# Designing a nanobody against an HTH-like domain from Ruminococcus

The target was an HTH-like domain-containing protein from Ruminococcus, possibly a single domain of it: MKGAIFMKQIFVLTYNYTNKKLAQMAIACVIRCRSTHGKQLRVRDIIEMNRPGLYQQLSRGDKCRVGRAVSKLYNQGMLPHLTKGKKKGSTNTYFC

The starting binder was a 112-residue nanobody: EVQLVESGGGLVQAGGSLRLSCVASGIIDDDDLMAWYRQPPGNERDWVATIVGGITDYADSVKGRFTVSRDNAKNTLYLQMNSLEPEDTATYYCWDYDLDIWGQGTLVTVSS

Predicted complex (target, then binder):
Amino acid sequence: MKGAIFMKQIFVLTYNYTNKKLAQMAIACVIRCRSTHGKQLRVRDIIEMNRPGLYQQLSRGDKCRVGRAVSKLYNQGMLPHLTKGKKKGSTNTYFC
Amino acid sequence: EVQLVESGGGLVQAGGSLRLSCVASGIIDDDDLMAWYRQPPGNERDWVATIVGGITDYADSVKGRFTVSRDNAKNTLYLQMNSLEPEDTATYYCWDYDLDIWGQGTLVTVSS
């Protein structure tokens, strides 16, 4: 039952949404994130935790843009629930 | 150039209601990610609600009391605030993600 509902949601996201909308939905996942369960997560991990399959549907360019957008939003105080963690390589991590 | 103008703030007693409006002065994509934020006096800006593609989400502190909605024909984003508490006192800002623009804010004061 859950698997079937989950697959329909992923299919709807893939089929019915533009790349712009998918990127904005990915940003919304980060804005609404309330818990990383004690882990310092990359943006892609936060997105996948909130909407499985969404990050994989983003173009490579949009994946990069989303990562930069999250850093910008964090620095602007738009992500007050998140704390910046240690970098993983050159990639920022966040937790809450 | 597009501007966002918030309105509808004012003084209200605890338990009361207000409806905030955010009117865009130019063309905004009907599906843009938009949000309400608030800044309590002397405190940091805090997220209130988002809307994107008909999907809404709320901070835990306002869930069940606040409703974000969008009227695309009027280029207007709304925040219906019910059961207001003194802790809701803040300047409320409308934000459009894609355009990266803010309104000037509208002050809400909730008295005990």

The site was largely helical. Target residues I27, I31, L73 and M78 offered nonpolar surface, while K20, K21, R32 and K72 supplied positive charge. The nanobody met the former with side chains such as L33, W47, W95 and Y97, and the latter with aspartates from all three CDR loops. Residues are numbered sequentially along each chain, not by an antibody scheme.

All structures and binding outcomes here were computed, and none was checked by experiment. Each candidate was made from the incumbent, the best design up to that point, and compared with it.

## The charged contacts and their neighbors

The first candidate, D32G/G53A, sharply reduced predicted binding. Binder D32 in CDR1 had formed a salt bridge with target K20, whereas G53 in CDR2 had made no consistent contact. The variant could not be placed reliably on the target, and the loss could not be assigned to either substitution alone.

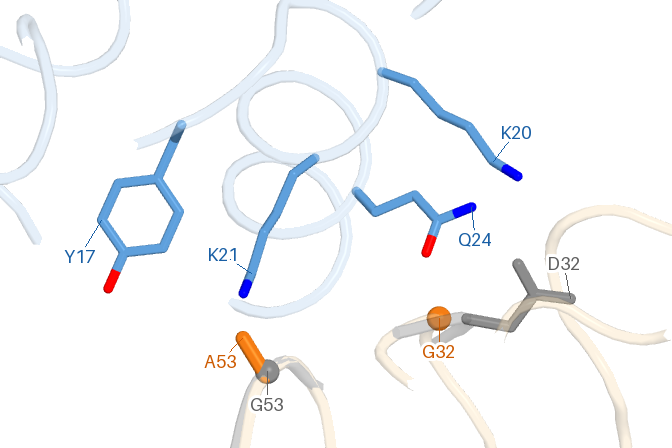
D32G/G53A is overlaid on the incumbent's pose near target Y17, K20, K21 and Q24, with old side chains gray, new ones orange and target residues blue. Only one of the repeated predictions is pictured each time, with dashes for its possible hydrogen bonds; the text follows the consensus of the predictions, so the two can differ.

Y97V/D98L, in CDR3, was predicted to destabilize the complex severely. Binder Y97 had rested against target Q24, I27, A69 and L73, and D98 had paired with target K20. Valine has far less reach than tyrosine and leucine carries no charge, so either change might explain why no convincing binding mode remained.

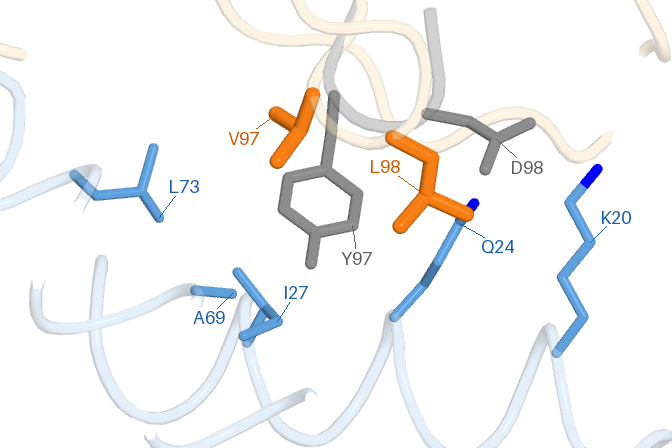
Y97V/D98L is overlaid on the incumbent's pose beside target K20, Q24, I27, A69 and L73.

With D29A/G53K, predicted affinity was much lower. The alanine removed CDR1's other salt bridge to target K20, while the lysine put a long, positive side chain on CDR2, close to a basic surface. Both were plausible liabilities, and the model found no dependable pose.

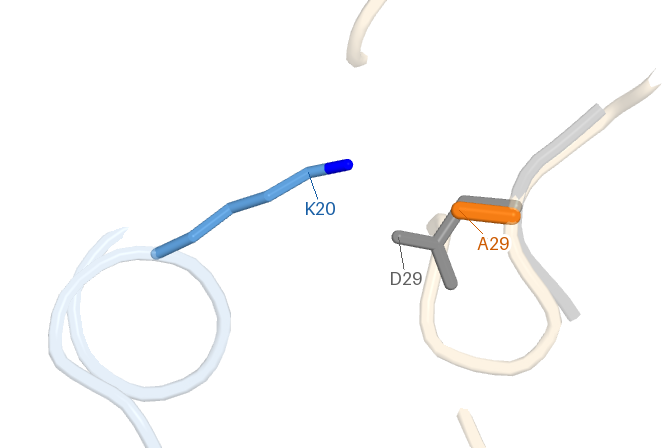
D29A is shown near target K20, superimposed on the incumbent's pose.

D32R/V52D was expected to reduce affinity greatly. Arginine reversed the charge that had faced target K20, and aspartate replaced a CDR2 valine that had lain against target Q24. Repulsion or the cost of burying a charge could account for the uncertain placement that followed.

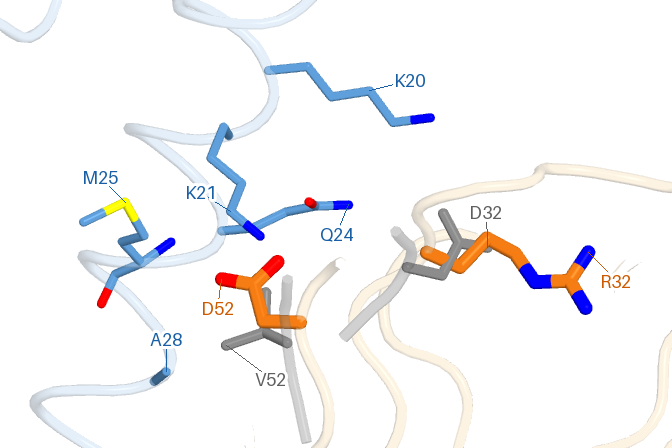
V52D and D32R are shown with target K20, K21, Q24, M25 and A28.

D57E alone was predicted to diminish binding drastically. Binder D57 in CDR2 had both packed against target R32 and formed a salt bridge with it, but the glutamate variant had no well-defined pose. Since glutamate keeps the charge and adds just one methylene, the position of the carboxylate probably mattered.

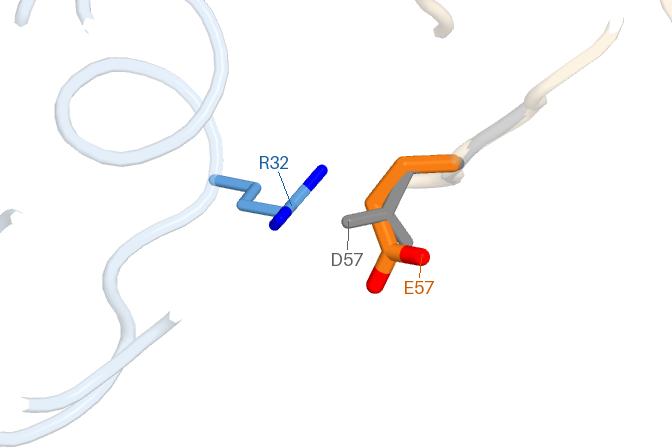
D57E is overlaid on the incumbent's pose next to target R32.

Predicted binding was also greatly reduced by D32K. Where the binder's aspartate had attracted target K20, a lysine would be likely to repel it. No reliable complex emerged, which suggested that positive charge was poorly suited to this part of CDR1.

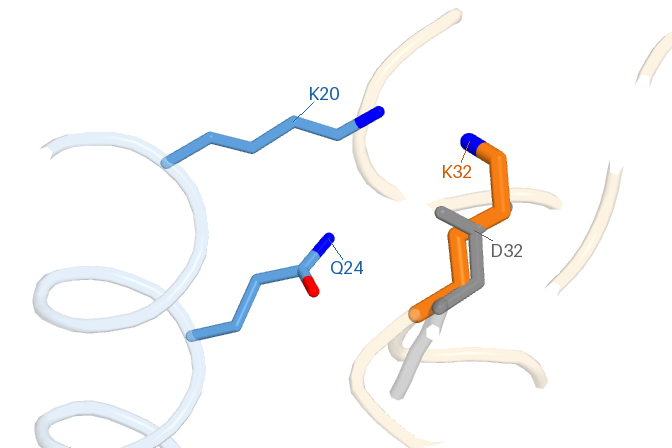
D32K is shown with target K20 and Q24.

D32G/G54S improved predicted binding. Binder G32 gave up the salt bridge to target K20 and only grazed target Q24, while S54 in CDR2, like the glycine before it, made no lasting contact. These contacts did not explain the gain, but they showed that the D32 salt bridge was dispensable. In hindsight, G53A became the likelier culprit in the first candidate, although S54 might instead have compensated for G32. This candidate became the incumbent.

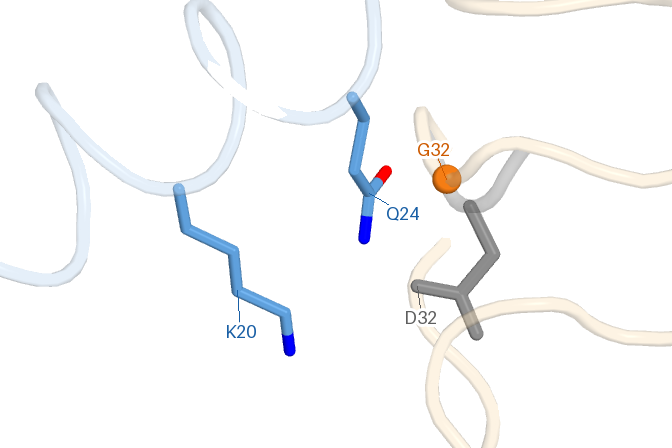
D32G is shown with target K20 and Q24.

For D29N/V52F, predicted affinity was far lower. Asparagine kept the size of binder D29 but lacked the charge for its salt bridge to target K20. Phenylalanine may have crowded the spot where binder V52 now lay against target Q24 and M25. The pose became uncertain, and the two effects could not be separated.

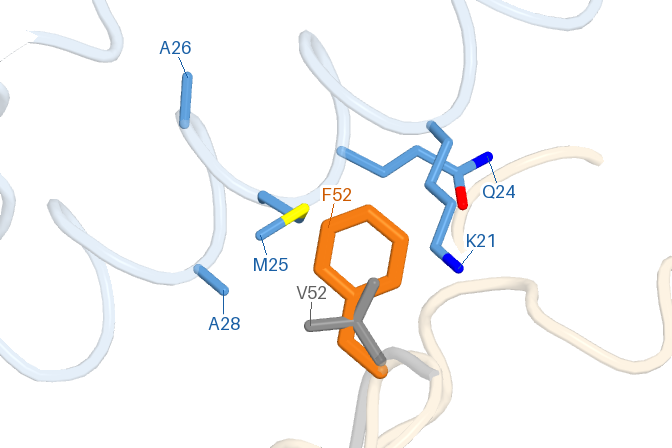
V52F is superimposed on the incumbent's pose among target K21, Q24, M25, A26 and A28.

D57K was predicted to destabilize the complex strongly. In this incumbent, binder D57 packed against target R32 without a steady salt bridge, and the lysine variant could not be docked with any certainty. Lysine is both positive and longer than aspartate, so this result and D57E together pointed to a preference for a short, acidic side chain.

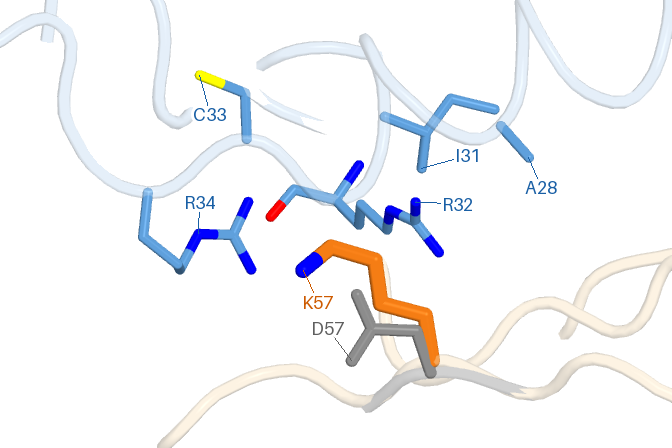
D57K is overlaid on the incumbent's pose near target A28, I31, R32, C33 and R34.

## The CDR1 leucine and the CDR2 loop

L33R was expected to reduce affinity steeply. Binder L33 in CDR1 had made a backbone hydrogen bond to target Q24 and packed against Q24 and I27. Arginine could in principle keep the backbone bond, so the lack of a settled pose more likely reflected a long, charged side chain in a partly nonpolar space.

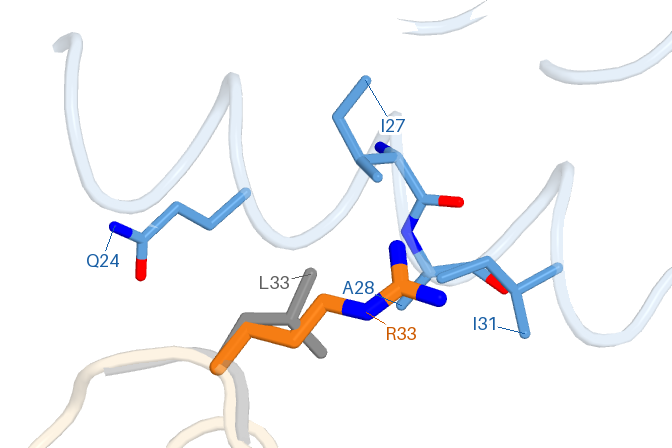
L33R is overlaid on the incumbent's pose beside target Q24, I27, A28 and I31.

L33I/S54D greatly reduced predicted binding and left no credible pose. Isoleucine is as hydrophobic as leucine but branches closer to the backbone, which may have disturbed the fit against target Q24 and I27. Binder S54 had no regular contact to lose, though an effect of its new negative charge could not be excluded.

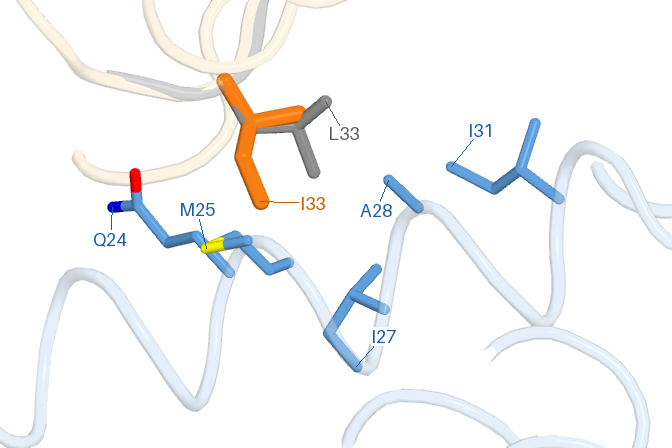
L33I is superimposed on the incumbent's pose with target Q24, M25, I27, A28 and I31.

T56I was predicted to boost binding substantially. Neither the threonine nor the isoleucine at this CDR2 position touched the target consistently, so direct contacts offered no explanation. The more hydrophobic side chain may have helped to hold the neighboring binder residues in a favorable shape. The new incumbent carried D32G/G54S/T56I.

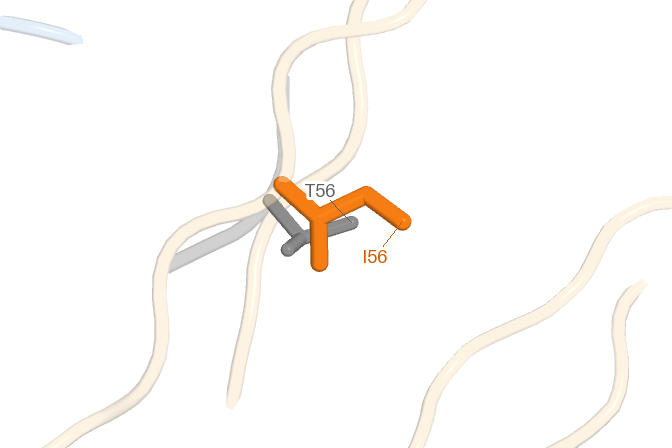
T56I is shown alone, with no target residue near enough to be drawn.

Predicted affinity was much lower with L33V/T50Q. Valine shortened the binder side chain that met target Q24 and I27, while glutamine put a longer polar group where T50 of CDR2 had rested on target I31. Either could have spoiled the packing along this helix, and the binder's placement became unreliable.

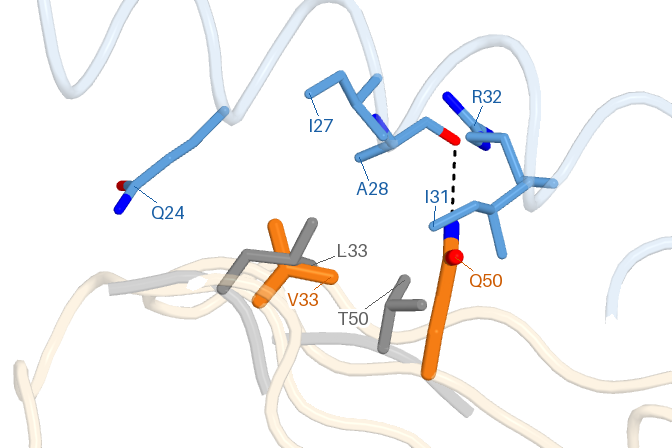
L33V/T50Q is shown with target Q24, I27, A28, I31 and R32.

L33E was predicted to diminish binding severely, with no clear pose remaining. Although the target had many basic residues, the leucine's partners were the uncharged Q24 and I27. A carboxylate there would probably have shed water without gaining a countercharge.

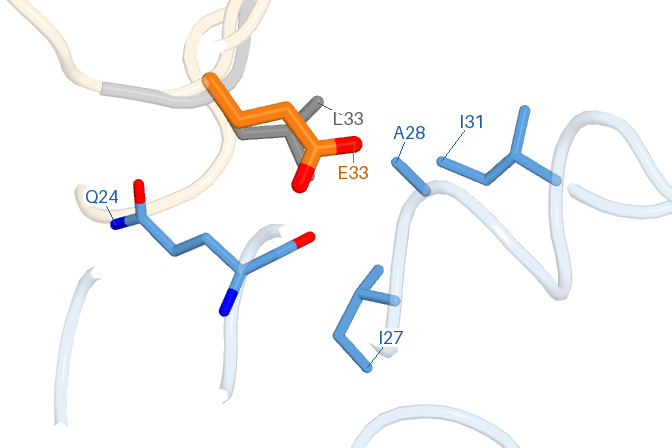
L33E is overlaid on the incumbent's pose near target Q24, I27, A28 and I31.

With L33G, predicted binding was again sharply reduced. Glycine removed the side chain that had covered target Q24 and I27 and may also have loosened CDR1. The model could no longer position the binder, which suggested that backbone hydrogen bonding alone was insufficient here.

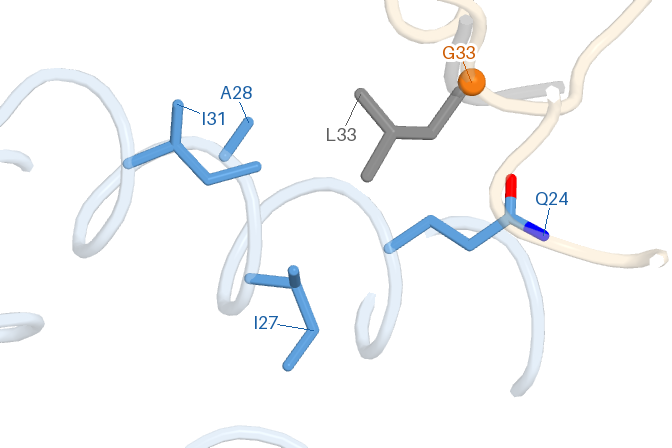
L33G is superimposed on the incumbent's pose beside target Q24, I27, A28 and I31.

L33V by itself was predicted to destabilize the complex greatly, so the earlier loss with L33V/T50Q did not require the glutamine. Even this nonpolar replacement gave no dependable pose. Taken together, the variants implied that the surface at target Q24 and I27 favored leucine's particular length and branching as well as its hydrophobicity.

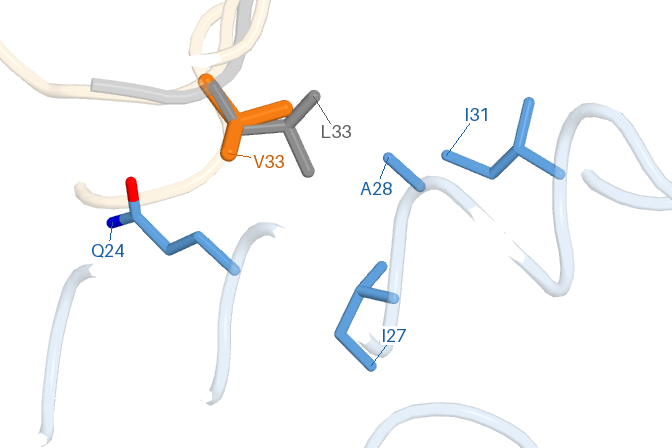
L33V is overlaid on the incumbent's pose with target Q24, I27, A28 and I31.

## The CDR2 and CDR3 margins

D57E, now made in the incumbent containing I56, was expected to reduce affinity drastically. The binder's aspartate again had both packing and a salt bridge with target R32, and glutamate again left the pose unresolved. The same result in two backgrounds strengthened the inference that side-chain length mattered here.

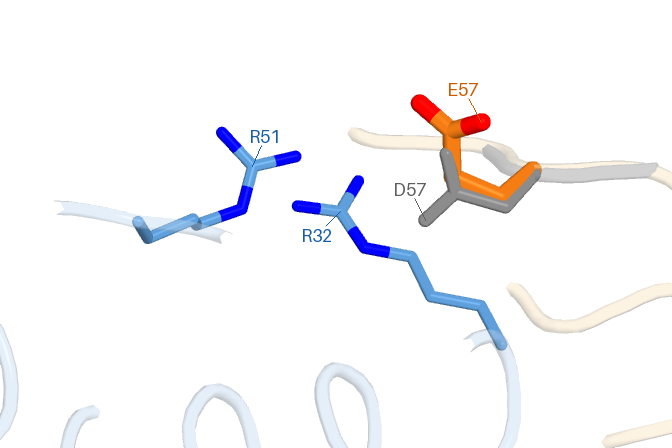
D57E is superimposed on the incumbent's pose near target R32 and R51.

S54R/D100S was expected to enhance affinity. Binder R54 gained a backbone hydrogen bond to target Y17, where serine had made no steady contact, and binder V52 gained packing against target K21. In CDR3, S100 lost the aspartate's salt bridge to target K72 and barely brushed that residue. Closer engagement of CDR2 may have outweighed this loss, but neither substitution was tested alone. Both were carried into the new incumbent.

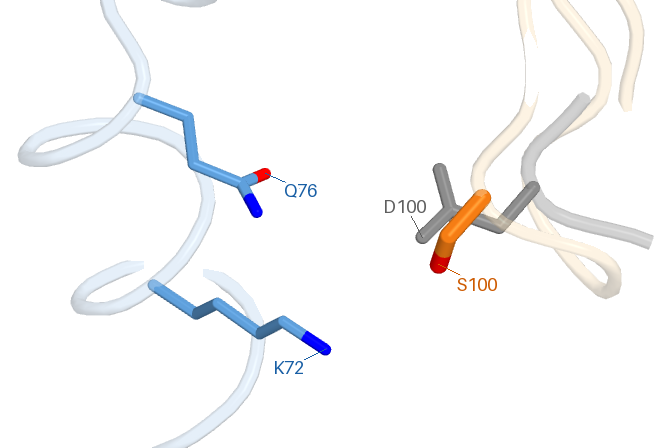
D100S is shown with target K72 and Q76.

R54K left predicted binding essentially unchanged. The binder's lysine kept the backbone hydrogen bond to target Y17, suggesting that arginine's guanidinium group was not specifically needed. The incumbent, with R54, was retained.

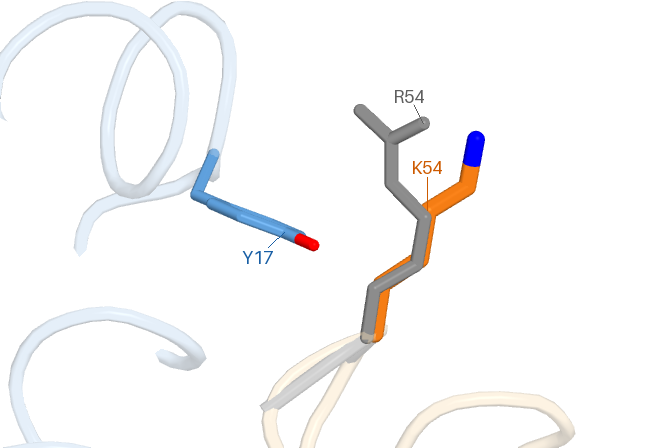
R54K is shown next to target Y17.

## The assembled interface

The best design carried D32G/G54R/T56I/D100S relative to the start. Its predicted binding was greatly improved, and its interface was modelled with confidence.

Its sequence was: EVQLVESGGGLVQAGGSLRLSCVASGIIDDDGLMAWYRQPPGNERDWVATIVGRIIDYADSVKGRFTVSRDNAKNTLYLQMNSLEPEDTATYYCWDYDLSIWGQGTLVTVSS

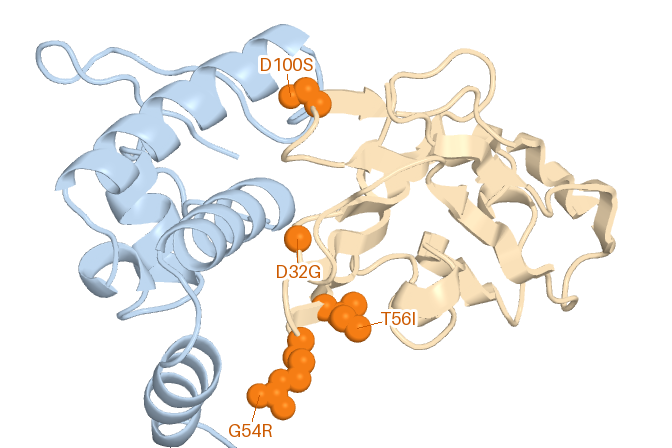
The final complex is shown with the target pale blue, the binder pale orange and the side chains that differ from the start as orange spheres.

## What the target wants from a binder

The predictions favored a core of hydrophobic and aromatic side chains. Binder L33 covered target Q24 and I27, with Y97 reaching those residues and L73. Binder W47, T50 and W95 met target I31, while binder V52 and I55 packed on target M25. In the framework, binder Y37 lay against target M78 and hydrogen-bonded to its backbone. Of these positions, only 33 was probed by single substitutions, and leucine was preferred to every alternative.

Around that core, the favored design placed short acids against particular basic residues. Binder D29 and D31 paired with target K21, D98 with target K20, and D57 with target R32 and R51. The salt bridges from binder D32 and D100 were expendable. In CDR2, the predictions favored isoleucine at 56, for reasons the contacts did not reveal, and accepted arginine or lysine at 54, beside target Y17.

The predictions argued against replacing binder L33, lengthening or reversing the charge of D57, and putting positive charge at 32. Changes at binder positions 29, 52, 53, 97 and 98 also accompanied large losses in predicted binding, but they came only in pairs, so the case for preserving each is less certain.